Editing a nanobody against ribosomal protein bS6

The nanobody covered the β-sheet face of small ribosomal subunit protein bS6 from Chloroflexota, a surface that mixes hydrophobic and charged side chains, along with an adjoining loop. All structures here were computed, so every effect on binding is a prediction and not a measurement.

Target: MSKNRIYELTVLIHPQLEEDARKQLVEQITKMVSVGEGADEQIAVTHWGSRSMAYEIKNSREAYYVYFEGPMDGSKIREVERQFTYNDDILRYLFVRKED

Starting nanobody: DVQLVESGGGLVQPGGSLRLSCAASGRTISSYRDGWFRQAPGKEREFVVAITPGGTTYDAVSLEGRFTISRDNAKNTVYLQINSLRPEDTAVYYCASTRTPRPVNILGPEGLDYWGQGTLVTVSS

Backbone model:
Amino acid sequence: MSKNRIYELTVLIHPQLEEDARKQLVEQITKMVSVGEGADEQIAVTHWGSRSMAYEIKNSREAYYVYFEGPMDGSKIREVERQFTYNDDILRYLFVRKED
Amino acid sequence: DVQLVESGGGLVQPGGSLRLSCAASGRTISSYRDGWFRQAPGKEREFVVAITPGGTTYDAVSLEGRFTISRDNAKNTVYLQINSLRPEDTAVYYCASTRTPRPVNILGPEGLDYWGQGTLVTVSS
């Protein structure tokens, strides 16, 4: 565990979630995946915005796409995925590991 | 025009290994990102692995490192090595490509420009 791997996380957020609540959710996700206290700044967040999905999920065919990239704690990912499953504002998510 | 043709699927035993091939034609430009997706019966097509023109690779964390992408530029062929096969790996495997250099790790059919027809992998019990 002497070096943290770079991960990418894509989260599809329900488009009905208001902008302020979405910002709060994004901050919460950043904290959940960060490797330690004060590591939030190492996660790059890119907002791709609203996009169509191939399938309707929770009465929506669109989602607000947010992309996170940076060092993450791989040992936490399973628990983070479990918490996402219970969040009605999150339509889909995918963690991807980057290999060099 | 770009064409992708997968091969190498078949029936395999749990714990086994398999290598799939994706022969590409109509492209000689190294600006393509190539990847593998799979679709199990009754499920959405899901991301497996990807490789950039520069050789950086990406893999879905949920697949536990069992899937490895590689490329032979001389043959214009992309490979998928599957190890420690499990019954839940039974699916049609698709090769896909895009010229757009963006993260497409969750974007299914709506995020890729070119797709092959798929090759079936069946893992017996």
């Amino acid at each position: 565990m002497s070096k943290n791997r770079i991960y990418e996380l894509t989260v599809l957020i329900h488009p009905q979630l208001e902008e302020d609540a979405r910002k709060q959710l994004v901050e919460q996700i950043t904290k959940m995946v960060s490797v330690g206290e004060g590591a939030d700044e190492q996660i790059a967040v890119t907002h791709w915005g609203s996009r169509s999905m191939a399938y309707e999920i929770k009465n929506s065919r669109e989602a607000y796409y947010v992309y996170f990239e940076g060092p993450m704690d791989g040992s936490k990912i399973r628990e983070v995925e479990r918490q996402f499953t219970y969040n009605d504002d999150i339509l889909r998510y995918l963690f991807v590991r980057k290999e060099d | 025009d770009v064409q992708l043709v997968e091969s190498g699927g078949g029936l395999v035993q749990p714990g086994g290994s398999l290598r799939l091939s994706c022969a590409a034609s109509g492209r000689t430009i190294s600006s393509y990102r190539d990847g593998w997706f799979r679709q199990a019966p009754g499920k959405e097509r899901e991301f497996v692995v990807a490789i950039t023109p520069g050789g950086t690779t990406y893999d879905a964390v949920s697949l536990e490192g069992r899937f490895t992408i590689s490329r032979d530029n001389a043959k214009n062929t992309v490979y998928l090595q599957i190890n420690s096969l499990r019954p839940e790996d039974t699916a049609v495997y698709y090769c896909a490509s895009t010229r757009t250099p963006r993260p497409v790790n969750i974007l299914g059919p709506e995020g890729l420009d070119y797709w092959g027809q798929g090759t079936l992998v069946t893992v017996s019990s």

Numbering runs sequentially along each chain, with no antibody scheme. At the start, the binder's CDR2 ran alongside target R97 to E99, its framework residues F47 and V61 lay against target V96, and its CDR3 spread from target W48 to L94. Each candidate was made from the working design, the best so far, and compared with it.

Candidate 1 combined T56I, Y58S and L107W, and the modelled interface deteriorated sharply. Binder T56 had rested on target K98, Y58 on target E8, V96 and K98, and L107 on target Y65. No reliable binding mode emerged, leaving the cause unclear.

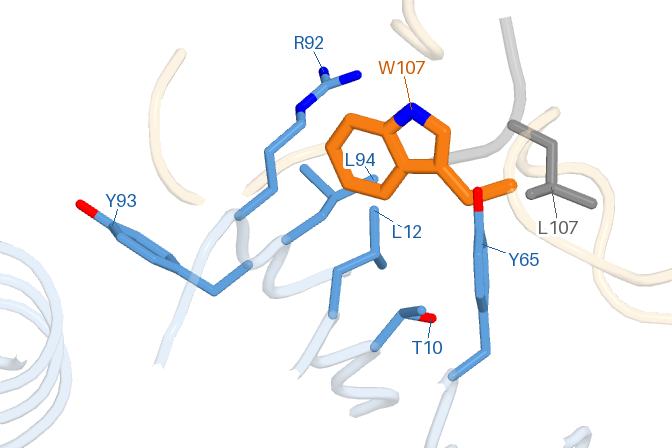
L107W near target Y65 and L94, with the old side chain gray, the new one orange and target residues blue. Throughout, dashed lines are the polar contacts of just the one model drawn; only those that persist from model to model count as bonds in the text.

Candidate 2, with Y58H, D59N and N105I, underperformed in silico. The histidine hydrogen-bonded to target E8, but neutral N59 gave up the salt bridge to target R97, and I105 lost the hydrogen bond to target T10. Those polar losses may have outweighed the gain.

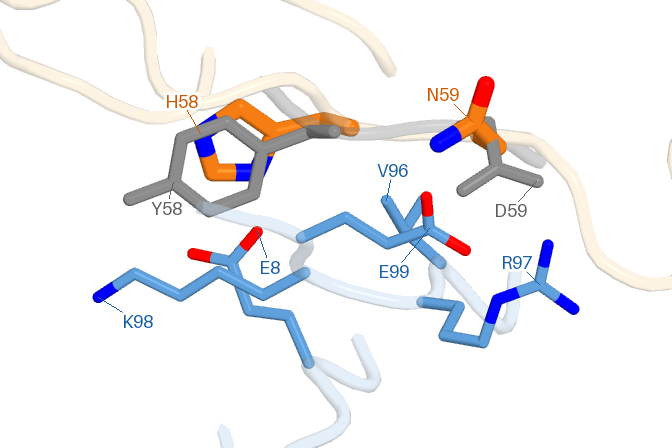
Y58H and D59N beside target E8 and R97.

With Y58Q, P103W and N105W in candidate 3, the modelled interface deteriorated. Q58 bonded to target E8 but left K98. W103 kept target W48 while losing Y67, and W105 found no stable partner, so larger rings brought no wider coverage.

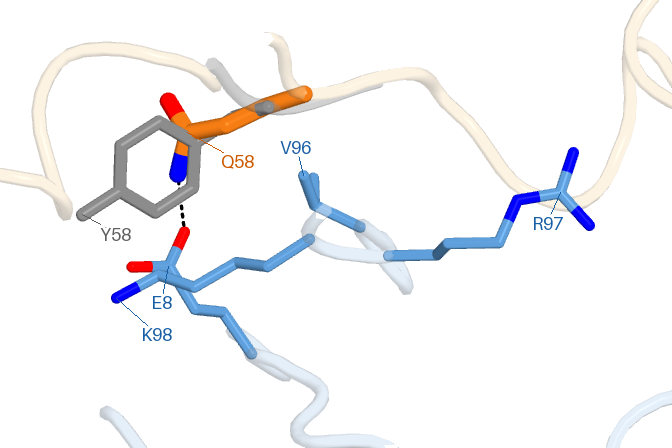
Y58Q near target E8, V96 and K98.

Candidate 4 paired Y58H with L107R and underperformed badly in silico. It could not be placed with confidence. Since H58 had been accommodated earlier, suspicion fell on the charge replacing a leucine that had lain against target Y65, though this edit was not isolated.

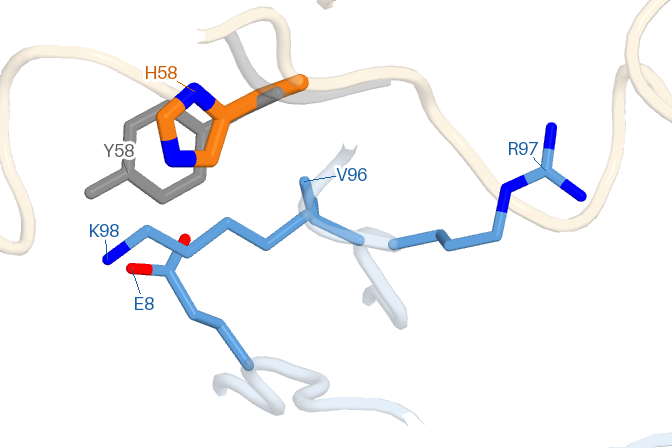
Y58H beside target E8 and V96.

Candidate 5 carried Y58F, P103S, N105F and I106V, and its modelled interface deteriorated. F58 preserved the tyrosine's contacts, but S103 let go of target W48 and Y67. V106 touched target Y65 instead of the patch around T10, L12 and L94, suggesting a poorer CDR3 fit.

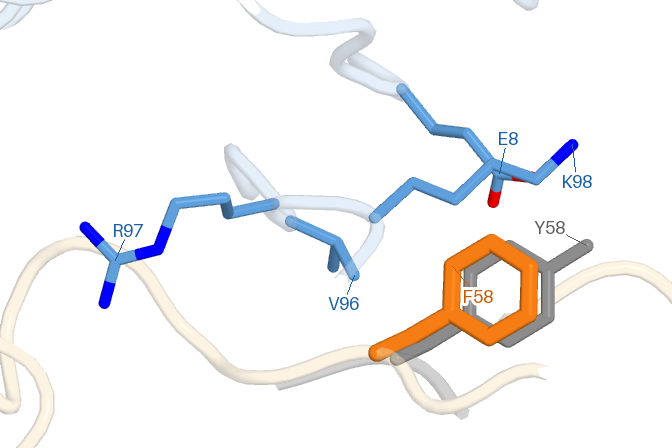
Y58F near target E8, V96 and K98.

T56Y, T57N and I106L made up candidate 6, which fell far behind in silico. The original residues had touched target K98, E99 and the L12 patch, respectively. Without a trustworthy model of the complex, the loss could not be traced.

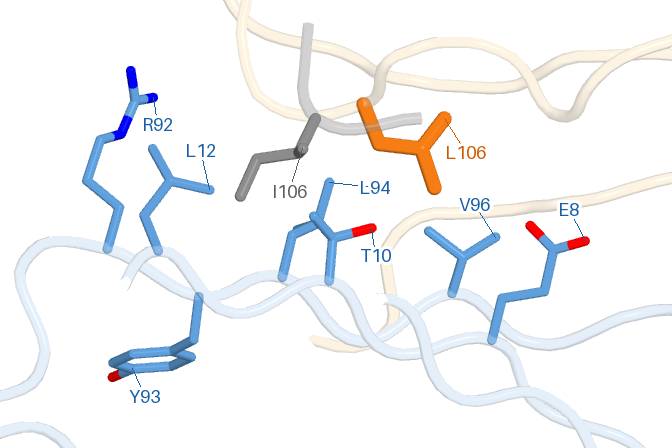
I106L near target T10, L12 and L94.

Candidate 7 introduced D59W, I106V, L107F and E110L, and it underperformed in silico. W59 lay along target R97 to E99 but could form no salt bridge. L110 reached target R51, M53 and Y65, while V106 and F107 made little contact, plausibly leaving hydrophobic surface uncovered.

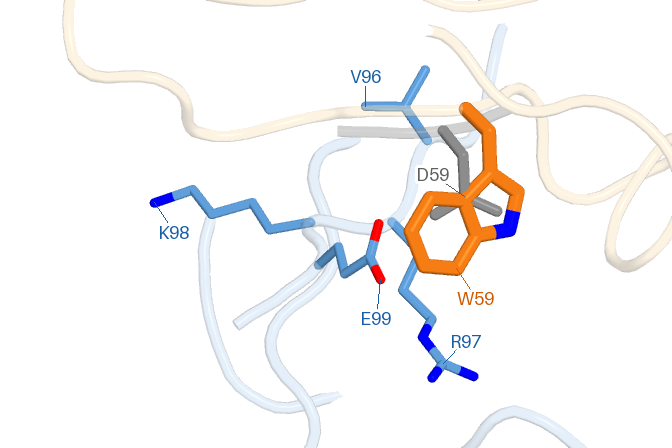
D59W alongside target R97, K98 and E99.

After Y58F and D59A in candidate 8, the modelled interface deteriorated. F58 again kept the tyrosine's partners, and A59 retained the backbone hydrogen bond to target R97. The missing salt bridge was the likeliest cost, even with the nearby repulsion from target E99 removed.

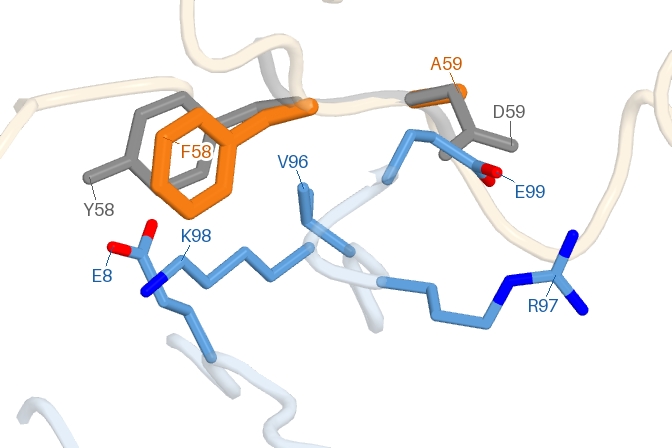
Y58F and D59A near target V96 and R97.

Candidate 9, bearing T57V, Y58F, D59E and I106Q, underperformed in silico. E59 preserved the salt bridge to target R97, V57 leaned on target E99, and F58 held its contacts. Polar Q106, however, abandoned the target's L12 patch, a possible reason for the decline.

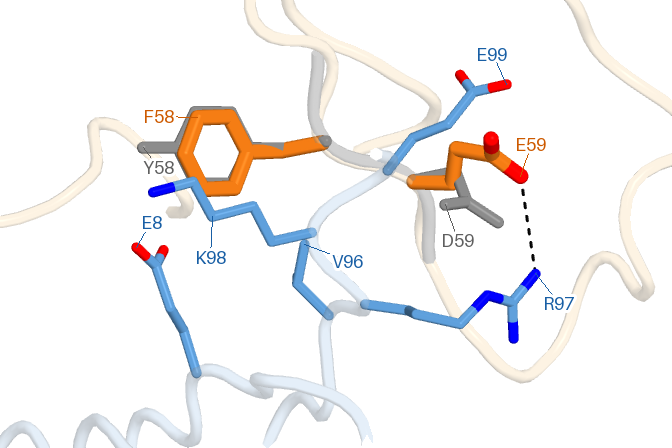
D59E and Y58F near target R97 and K98.

For candidate 10, T57P and D59E, the modelled interface also deteriorated. Backbone bonds to target R97 and E99 survived, as did the salt bridge, although binder L107 slipped off target Y65. The local contacts offered little explanation.

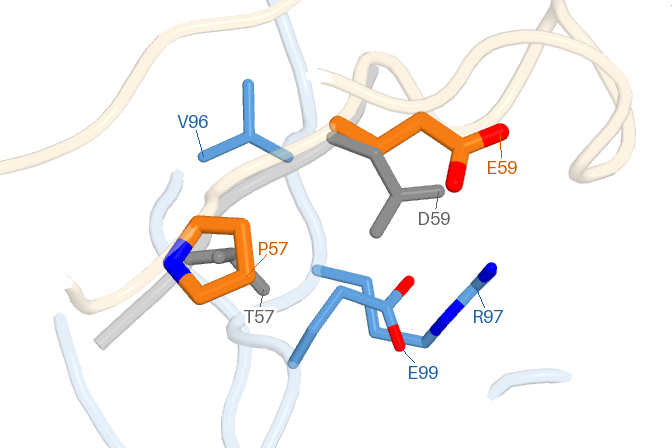
D59E and T57P beside target R97 and E99.

Candidate 11 joined Y58F to R102I and underperformed severely in silico. Removing the positive charge near target R51 might have eased repulsion, yet no dependable complex was obtained. F58 had fitted before, so binder R102 may have had a role that its contacts did not reveal.

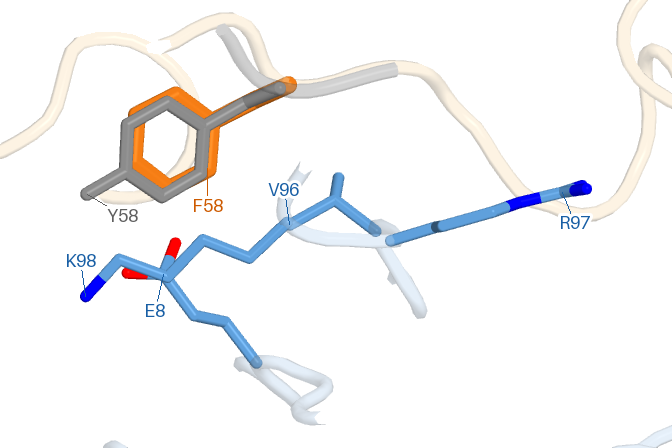
Y58F beside target V96 and K98.

Candidate 12 brought V104P and G111F, and the modelled interface improved. Neither position had made steady contact. Now P104 sat against target W48 and Y67, and F111 against target W48, R51 and Y65. Rings suit such an aromatic surface, and this probably outweighed lost contacts at binder I106, L107 and E110. Both edits entered the working design.

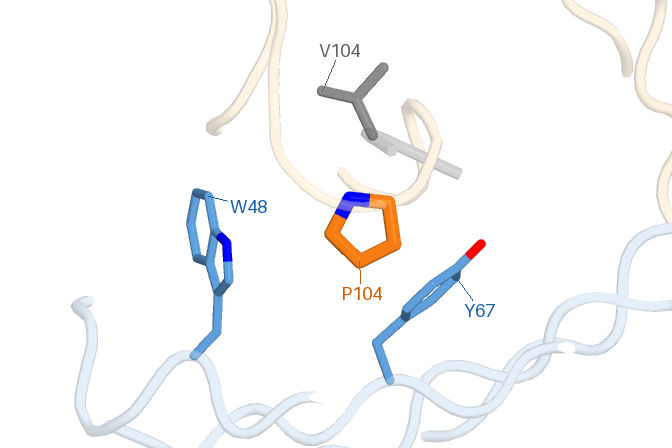
V104P near target W48 and Y67, with the old binder laid onto the new pose.

With R33Q, T57A, N105Q and L107Y, candidate 13 outperformed the working design in silico. L107 had by then shifted to target T10, R92 and L94. Its replacement covered target L94 and V96 and hydrogen-bonded to E8, a mixed site well suited to tyrosine. Q105 turned a glancing contact into packing on target W48 and Y67, A57 kept its backbone bond and leaned on target E99, and Q33 stayed clear. All four were carried forward, with the credit undivided.

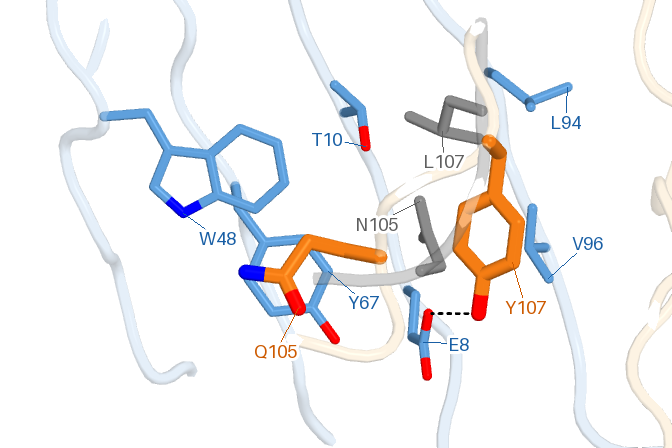
L107Y and N105Q near target E8, W48, Y67 and L94.

Candidate 14 tried S31K, Y58T and G108F, and the modelled interface was essentially unchanged. Where glycine had grazed target R92, F108 covered T10, L12, Y65, R92 and L94. T58 lost target E8, perhaps offsetting that gain, and K31 made no lasting contact. The edits were not adopted.

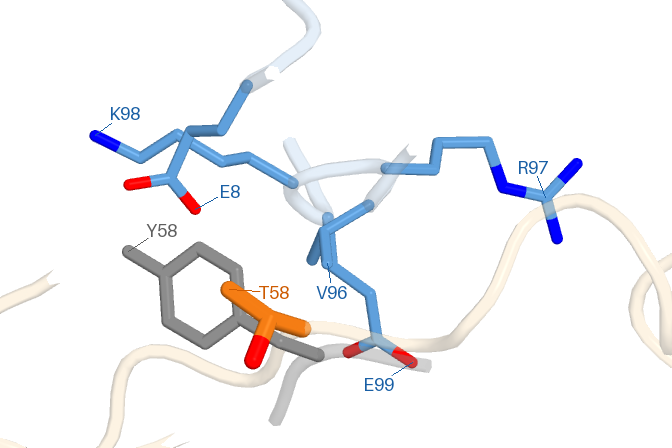
Y58T beside target E8, V96 and K98.

Candidate 15, with D59W, P103L and Y107F, underperformed in silico. W59 forfeited the salt bridge to target R97, L103 only brushed target W48, and F107 lacked the hydroxyl to bond with target E8. Any of these could have contributed.

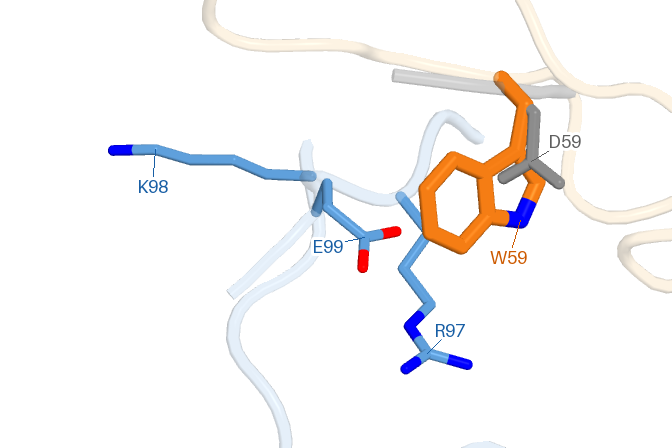
D59W near target R97, K98 and E99.

T56S, A57F, P104N and I106K went into candidate 16, where the modelled interface deteriorated steeply. K106 gained a salt bridge to target E8, N104 touched target W48, and the CDR2 contacts changed little. Binder E110 left target M53 and A54, but that hardly explained so large a drop.

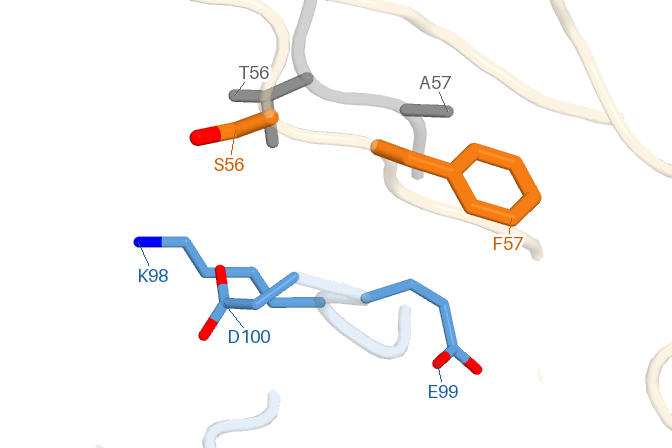
A57F and T56S near target K98, E99 and D100.

Candidate 17 coupled T52L with Y58T and underperformed in silico. Position 52 stayed out of contact, and T58 again lost target E8. Binder P109 and E110 also lost their packing on target A54 and M53, with nothing gained in return.

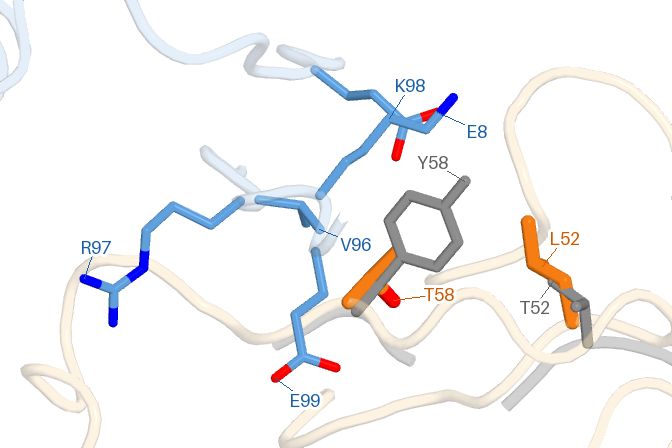
Y58T and T52L near target E8, V96 and K98.

In candidate 18, Y58T, G108F and L112A were combined, and the modelled interface improved. F108 filled the patch at target T10, L12, R92 and L94, while T58 kept target V96 and K98. Binder E110 exchanged its salt bridge to target R92 for a bond to the target's A54 backbone. Only the absence of S31K and the addition of L112A separated this from candidate 14. Neither site made steady contact, so the effect was presumably indirect. All three edits were kept.

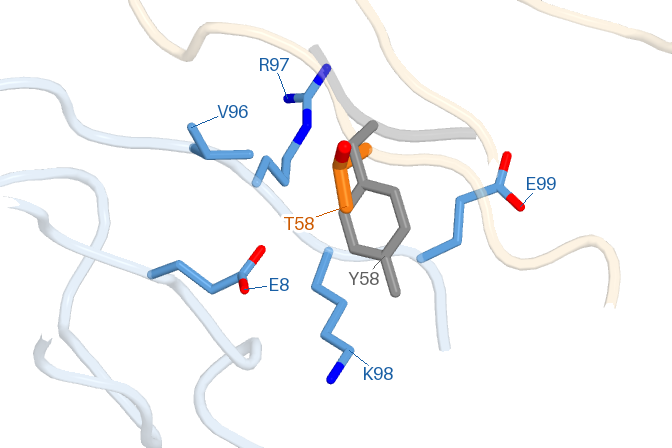
Y58T near target V96 and K98.

Candidate 18 was the best design overall and far outperformed the starting nanobody in silico, with a confidently predicted interface. It carried R33Q, T57A, Y58T, V104P, N105Q, L107Y, G108F, G111F and L112A.

Final nanobody: DVQLVESGGGLVQPGGSLRLSCAASGRTISSYQDGWFRQAPGKEREFVVAITPGGTATDAVSLEGRFTISRDNAKNTVYLQINSLRPEDTAVYYCASTRTPRPPQIYFPEFADYWGQGTLVTVSS

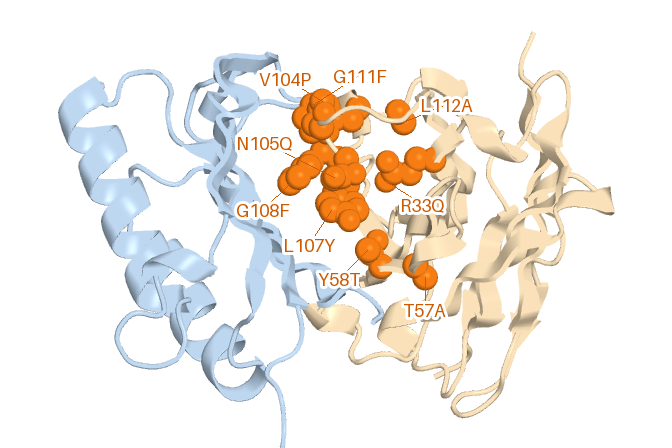
The final complex, with the target pale blue, the binder pale orange and side chains that differ from the start as orange spheres.

The predictions favored a binder that anchors along the target's F95 to E99 stretch and covers the sheet with rings. The anchor used backbone bonds from binder positions 57, 59 and 61, an aspartate at 59 facing target R97, and hydrophobic F47 and V61 against target V96. Position 58 could be threonine in the right company.

In CDR3, the models favored prolines at 103 and 104, Q105 and F111 around target W48, a tyrosine at 107 bridging target E8 and L94, and a phenylalanine at 108 over target L12. Changes to avoid, though only tested in combination, were removing the charge at binder 59, replacing P103 or R102, and putting a polar or charged side chain at 106, or arginine at 107.